Interviewer: The target is 50S ribosomal protein L31e: MAIAKKKKKAAKKAAAKSILVHPRTGSTKNIDRKNYTAIKNAILTALKGKRALPFSELSREVRVLIRKNNPDFTGSIPWYTISVRLDLETKGIVETVVVKGQKLNRLPR

The starting binder is a nanobody: QLQLVESGGGLVQAGGSMRLSCAASRNIEGYERGWHRQAPGKQRELVAKIFYDHTEYADSVKGRFTISRDNTKNTVYLQMNSLKVEDTAVYYCAAWDEYDEKTYWGQGTQVTVSS

Structure prediction before any mutation:
Amino acid sequence: MAIAKKKKKAAKKAAAKSILVHPRTGSTKNIDRKNYTAIKNAILTALKGKRALPFSELSREVRVLIRKNNPDFTGSIPWYTISVRLDLETKGIVETVVVKGQKLNRLPR
Amino acid sequence: QLQLVESGGGLVQAGGSMRLSCAASRNIEGYERGWHRQAPGKQRELVAKIFYDHTEYADSVKGRFTISRDNTKNTVYLQMNSLKVEDTAVYYCAAWDEYDEKTYWGQGTQVTVSS
């Protein structure tokens, strides 16, 4: 029992993390790398084909993809979606476009 | 230039119910929204928050309060049931813009629960 708890604790500490950086404030968040990768791939899939989506539609499509491809995912899918897409904006992979006051998410041209 | 206007506060007997509303001056669908409260002599505390289909509640209100939203009206609600005297406070609406990391506050609405 104690040895198994110790190994589980050590394995948790060894789990890779991703550092998310906000594009406007520089603030950071740490999340599990597996979650980052899953959400990033879902975002890119949802936005491919020159689509520009408001966040509600992006988040809905990400949820569909996560339920299908990563059924063990836990946590707030909309929170992970906004957090990761902001980091992707910092990296130049996703951009924000404002149309009539509405923020849309898309891949750069 | 976001304005939040609370309504629905007032006097209610213990055990009663009340619904607070918070209307935003524009569409804020992408914002996290919530309710905080401040009782006399106490610090402002989170009561409930909502971001799309994700909700969180303070332990003191779980099972009694429900947060919800209607984005067609740019409005968030707090349904308060089984009210207690200790729920007496000014209730503030808040919205958090993740894109700019800014918090917006309403002016507050008084809720008074009489025994």

Where do they meet?

Designer: The target offers a hydrophobic patch (Phe55, Pro78, Trp79, Ile82) and a basic region (Arg24, Arg85, Lys103). The binder's CDR2 loop covers the first and CDR3 reaches the second. All structures and outcomes here are computed from modelled interfaces, not measured. Numbering is sequential along each chain.

Interviewer: The first variant has H54V and E101D. Binder His54 touches target Ser76, while Glu101 contacts target His22 and hydrogen-bonds to Thr25 and Ser27. Does the pair sacrifice binding strength?

Designer: No, predicted strength improves, and this becomes the baseline. Val54 only grazes target Ser76, and Asp101 simply rests against target Thr25. These sparser contacts don't explain the gain.

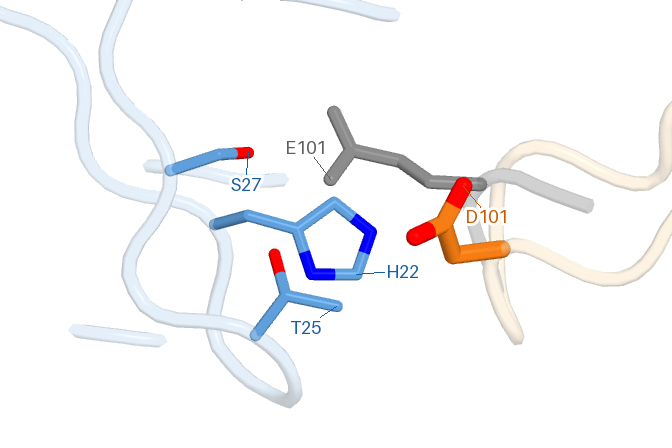
E101D beside target His22, Thr25 and Ser27, with the old side chain gray, the new one orange and target residues blue. Each close-up shows one of several predicted models, with close polar atoms joined by dashes; the text goes by what most predictions agree on, which may be fewer bonds.

Interviewer: Binder Tyr52 lies against target Phe55 and Pro78, and Asp53 hydrogen-bonds to target Ser76. Would Y52L with D53G mature affinity?

Designer: No, predicted affinity erodes sharply. No reliable binding arrangement emerges, so there are no contacts to interpret.

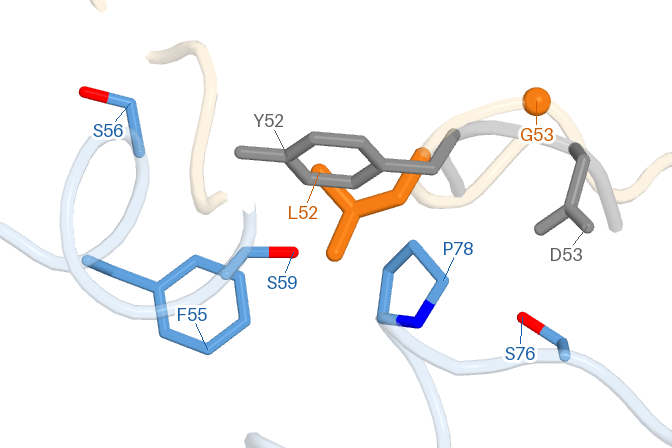
Y52L and D53G laid onto the baseline pose, near target Phe55, Ser76 and Pro78.

Interviewer: Binder Ile28, in CDR1, has no consistent target contact. Would I28V be a step backward?

Designer: No, a predicted step forward, and it joins the baseline. Val28 makes no lasting contact either, and binder Tyr99 loses its backbone hydrogen bond to target His22. The benefit may be indirect, perhaps through loop shape.

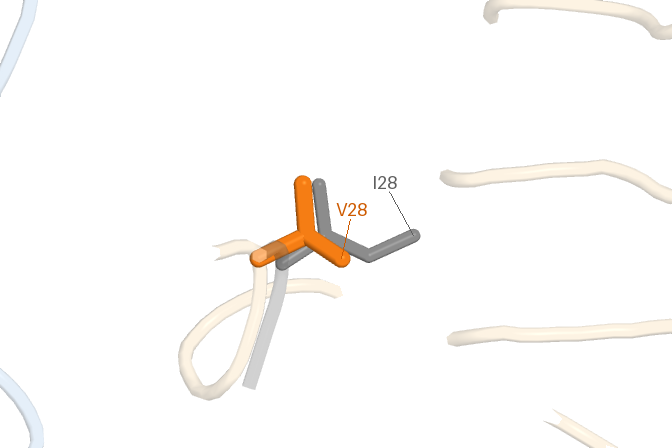
I28V, with no target residue close enough to draw.

Interviewer: Binder Glu98 forms a salt bridge with target Lys29, touches Ile82 and Leu86, and has a backbone hydrogen bond to His22. Rate E98F together with Y52F.

Designer: Harmful, most likely, by prediction. Phe52 adds contacts with target Ser56 and Ser59, but Phe98 loses target Lys29 and Leu86, and binder Asp53 loses its bond to Ser76. The lost polar interactions may outweigh the added packing.

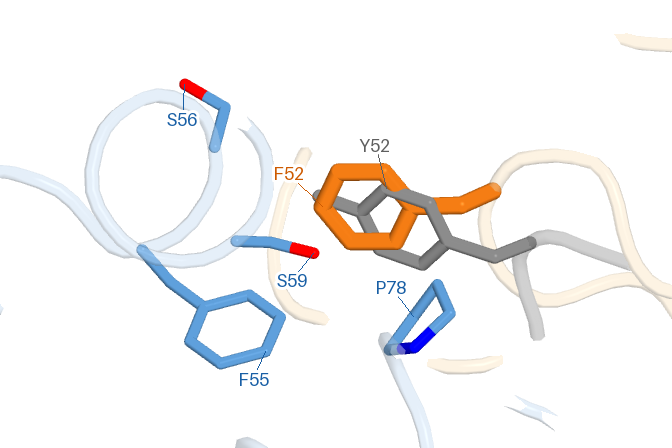
Y52F beside target Phe55, Ser56, Ser59 and Pro78.

Interviewer: Binder Phe51 sits on the hydrophobic patch, and Asp100 forms salt bridges with target Arg24 and Lys103. Would one anticipate weaker binding from F51M with D100Y?

Designer: Yes, far weaker binding is predicted, with no dependable pose. Losing the ring, the charge or both could be responsible.

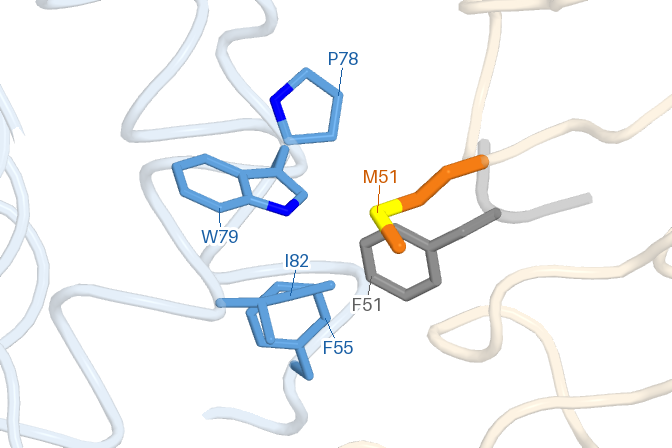
F51M beside target Phe55, Pro78, Trp79 and Ile82.

Interviewer: Back at the contacts with target Phe55, Pro78 and Ser76, does Y52F with D53G sacrifice strength?

Designer: Yes, a great deal of predicted strength, and the binder cannot be placed with confidence. Glycine removes a hydrogen-bonding side chain and may loosen CDR2.

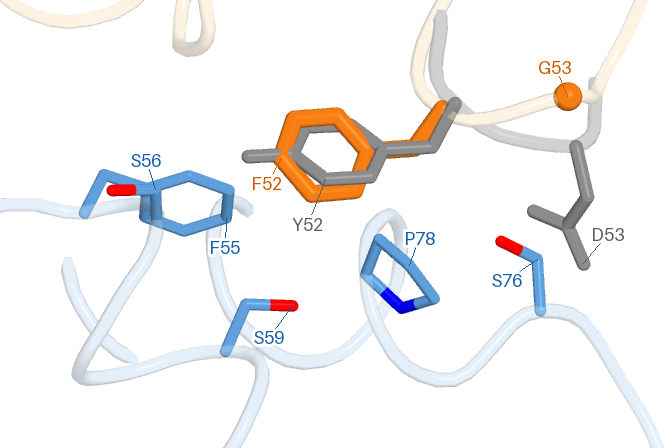
Y52F and D53G laid onto the baseline pose, near target Phe55, Ser76 and Pro78.

Interviewer: Would Y52F alone, beside target Phe55 and Pro78, count as affinity-maturing?

Designer: No, it erodes predicted affinity. The ring keeps those contacts and adds target Ser59, but binder Asp53 loses its bond to Ser76, and Glu98 lets go of target Lys29 and Leu86. Only a hydroxyl is removed, suggesting that it helps here.

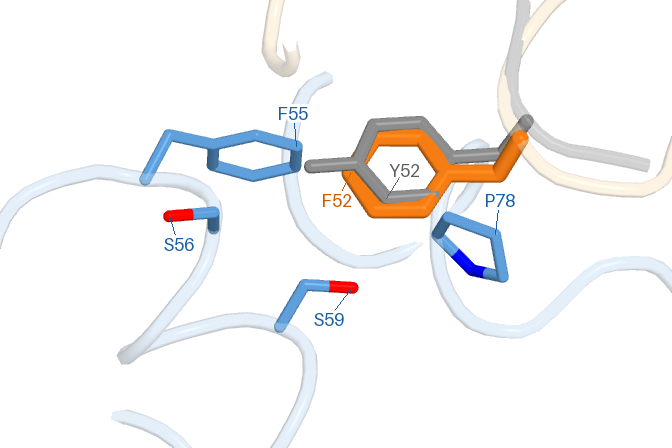
Y52F with target Phe55, Ser56, Ser59 and Pro78.

Interviewer: Binder Glu29 touches target Ser56. Binder Tyr99 nestles among target Ile82, Arg85, Thr96 and Lys103 and hydrogen-bonds to Asn105. Would E29D with Y99Q be a step backward?

Designer: Yes, predicted binding worsens greatly. Asp29 hydrogen-bonds to target Ser56, and Gln99 to target Thr96 and, through backbone, Arg24. These bonds apparently cannot replace the ring's broad packing.

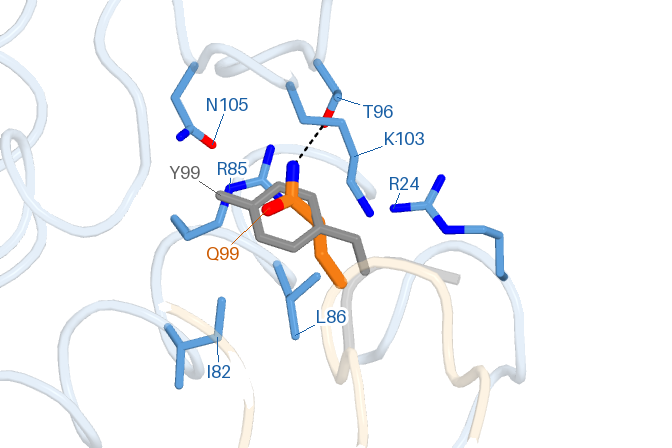
Y99Q among target Arg24, Ile82, Arg85, Thr96, Lys103 and Asn105.

Interviewer: Rate D53G with Y99I, replacing target Ser76's partner and that same tyrosine.

Designer: Very harmful, the prediction says. Gly53 has no stable contact. Ile99 reaches target Ile82, Leu86 and Lys103, with backbone bonds to His22 and Arg24, but misses Arg85, Thr96 and Asn105. Hydrophobicity alone may be insufficient, though the glycine clouds that reading.

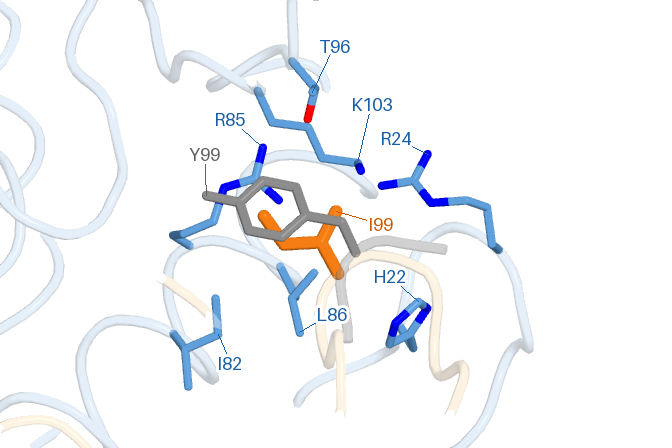
Y99I among target Ile82, Arg85, Leu86, Thr96 and Lys103.

Interviewer: Binder Asp97 pairs with target Lys103, as Asp100 does with Arg24 and Lys103. Would D97S with D100E bind less well than the baseline?

Designer: Yes, much weaker binding is expected, and no convincing complex forms. Serine removes a charge and glutamate pushes another outward, either of which might disrupt the pairing.

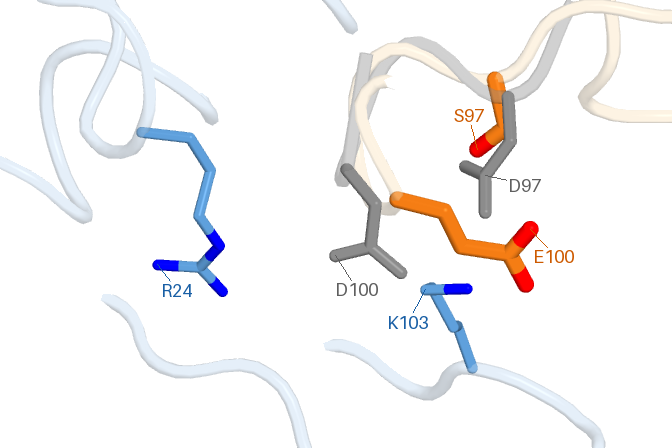
D97S and D100E laid onto the baseline pose, near target Arg24 and Lys103.

Interviewer: Binder Glu98 and Tyr99 both touch target Ile82. Does E98Y with Y99Q sacrifice strength?

Designer: Yes, predicted strength falls steeply. Tyr98 keeps target His22 and Ile82 but loses Lys29 and Leu86, while Gln99 makes only a backbone bond to target Arg24. The missing ring at 99 is again a plausible cause.

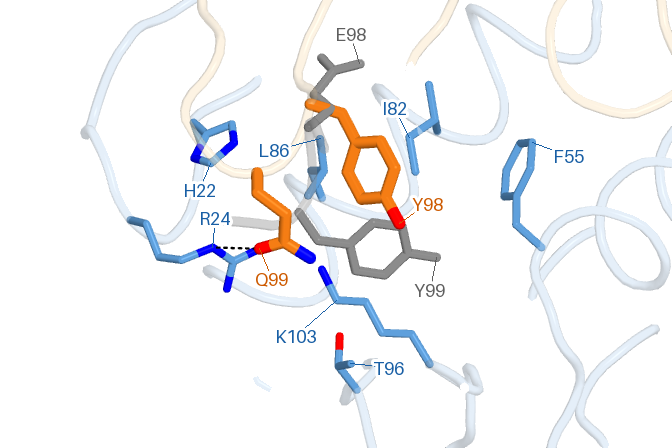
E98Y and Y99Q near target His22, Arg24, Ile82 and Leu86.

Interviewer: Would D100G alone, at the salt bridges to target Arg24 and Lys103, mature affinity?

Designer: No, computed affinity erodes severely. Gly100 holds no steady contact, and binder Glu98 and Tyr99 lose some of theirs. The aspartate probably anchors CDR3 to the basic region.

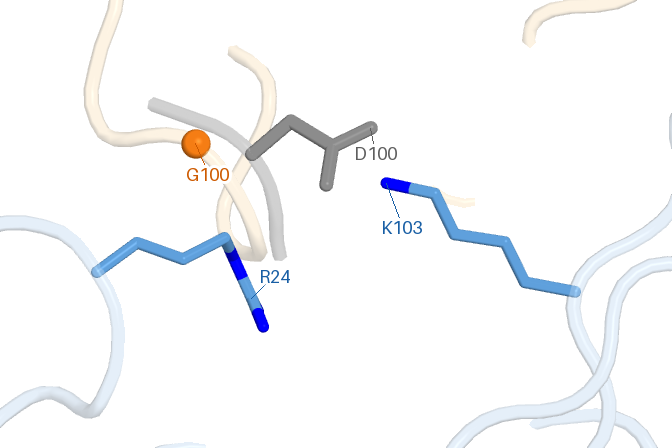
D100G beside target Arg24 and Lys103.

Interviewer: Binder Asp101 rests against target Thr25. Would D101Y be a step backward?

Designer: Yes, a large one in the prediction. Tyr101 still touches Thr25, so the contacts leave this unexplained. Added bulk or lost charge may matter.

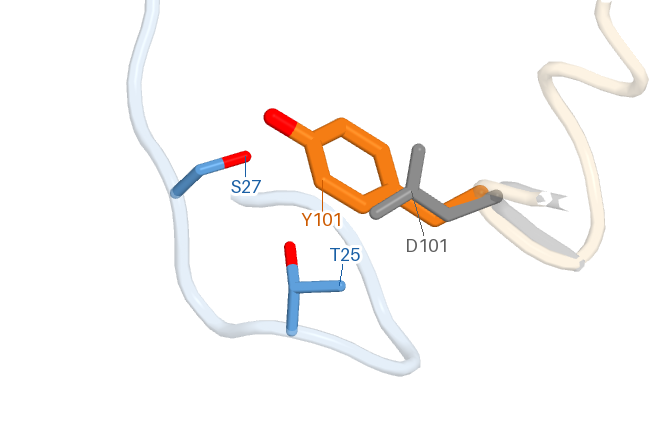
D101Y beside target Thr25 and Ser27.

Interviewer: Binder Phe51 contacts target Phe55, Pro78, Trp79 and Ile82. Rate F51W.

Designer: Most likely very harmful, as modelled. Trp51 meets the same residues. Binder Asp53 loses its hydrogen bond, while binder Glu29 and Tyr99 gain bonds to target Ser56 and His22. The larger ring may shift how the binder sits.

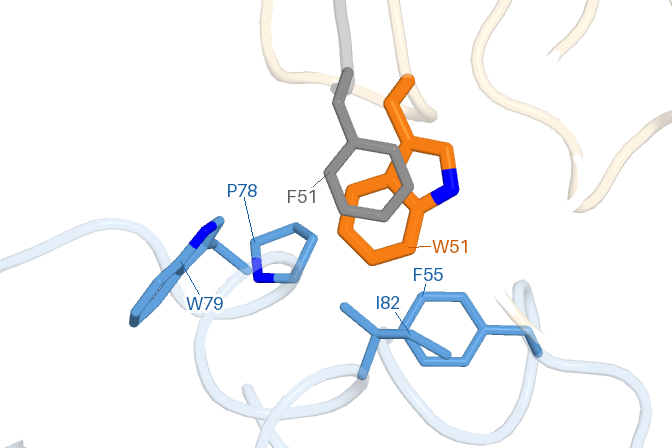
F51W against target Phe55, Pro78, Trp79 and Ile82.

Interviewer: Would one anticipate weaker binding from D101I, again at target Thr25?

Designer: Yes, far weaker binding is predicted. Ile101 keeps Thr25 and adds target His22, while binder Glu98 loses Leu86. Together with D101Y, this suggests a preference for a small acidic side chain.

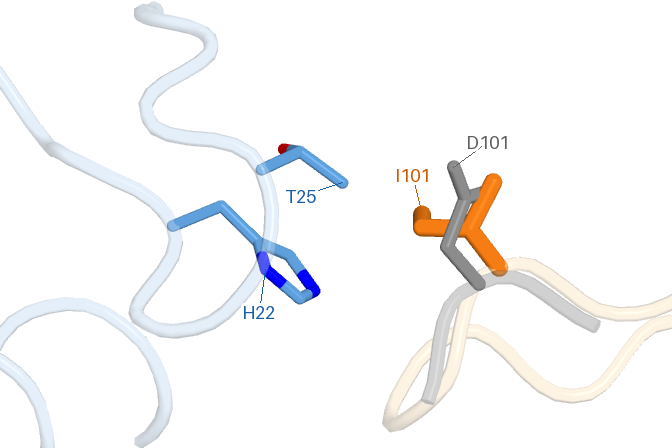
D101I beside target His22 and Thr25.

Interviewer: Binder Asp97 and Glu98 pair with target Lys103 and Lys29, respectively. Does D97Y with E98Q sacrifice strength?

Designer: Yes, the predicted loss is large. Tyr97 merely leans on Lys103, and Gln98 retains only target His22 and Ile82. Lost charge pairing, perhaps chiefly at 97, is a likely reason.

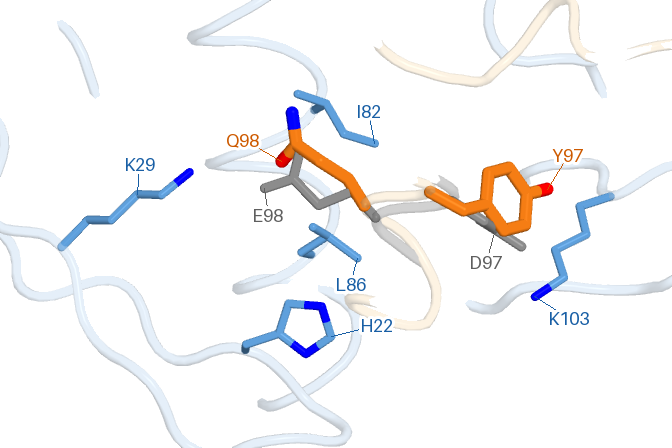
D97Y and E98Q near target His22, Lys29, Ile82 and Lys103.

Interviewer: Would Y52R with D97K, at the contacts with target Phe55, Pro78 and Lys103, mature affinity?

Designer: No, predicted affinity drops heavily, and the pose is uncertain. Lys97 might repel target Lys103, and Arg52 brings charge to a hydrophobic surface.

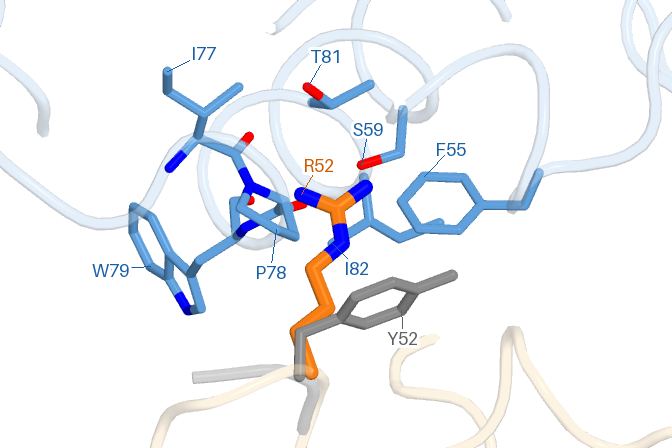
Y52R laid onto the baseline pose, near target Phe55, Pro78 and Trp79.

Interviewer: With binder Tyr52 on target Phe55 and Pro78, and Glu98 paired with target Lys29, would Y52S plus E98L be a step backward?

Designer: No, a predicted step forward, and both enter the baseline. Ser52 touches only target Pro78. Leu98 gives up target Lys29 and Leu86, keeps His22 and Ile82, and gains Trp79. Binder Asp53 loses its Ser76 bond, but in CDR1, Arg26 and Glu29 gain hydrogen bonds to target Gly101 and Ser56, and Asn27 meets target Gln102. Leucine may suit the hydrophobic patch while serine preserves a hydroxyl, though neither substitution can be credited alone.

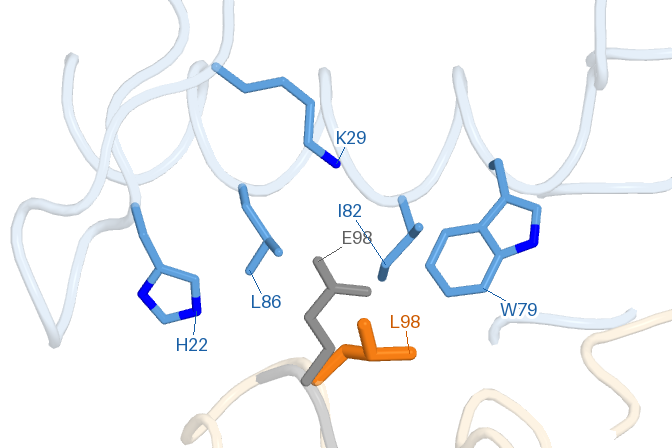
E98L among target His22, Lys29, Trp79, Ile82 and Leu86.

Interviewer: Binder Tyr99 lies against target Arg85 and Lys103, among others. Would one anticipate weaker binding from Y99D?

Designer: Yes, far weaker, by prediction. Asp99 forms salt bridges with target Arg24, Arg85 and Lys103, but sits near the target's like-charged Glu89, and some CDR1 contacts vanish. Charge pairing seems a poor substitute for the ring's packing and its bond to target Asn105.

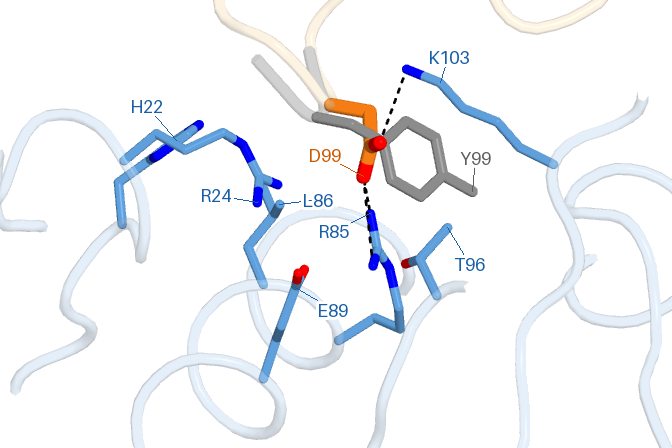
Y99D among target Arg24, Arg85, Glu89 and Lys103.

Interviewer: Which design ranks highest overall?

Designer: The one carrying I28V, Y52S, H54V, E98L and E101D, predicted to bind far better than the start, with a confidently modelled interface: QLQLVESGGGLVQAGGSMRLSCAASRNVEGYERGWHRQAPGKQRELVAKIFSDVTEYADSVKGRFTISRDNTKNTVYLQMNSLKVEDTAVYYCAAWDLYDDKTYWGQGTQVTVSS

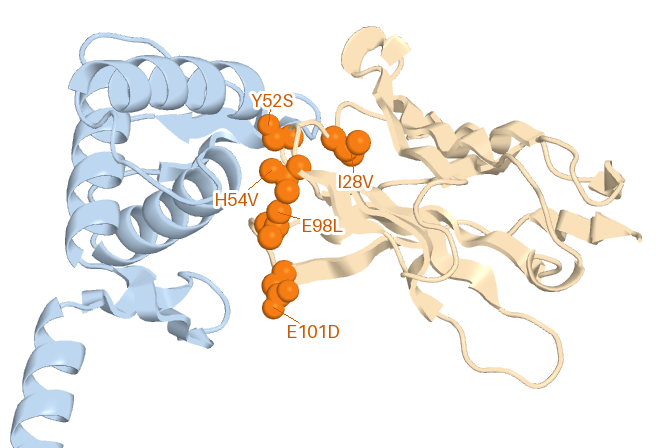
The final complex, with the target pale blue, the binder pale orange and side chains that differ from the start as orange spheres.

Interviewer: What does this target want from a binder?

Designer: The predictions favor binder Phe51 on the hydrophobic patch and Tyr99 stretching from target Ile82 to Asn105. They favor aspartates at binder positions 97 and 100, facing the basic region, and at 101, beside target Thr25. Serine at 52 with leucine at 98 helps as a pair, as does valine at 54 with aspartate at 101, while valine at 28 seems to help indirectly.

They disfavor tryptophan at 51, phenylalanine at 52, replacing Tyr99 or Asp100, and bulky uncharged residues at 101. Glycine at 53 and replacements at 97 also fare poorly, though they appear only alongside other substitutions.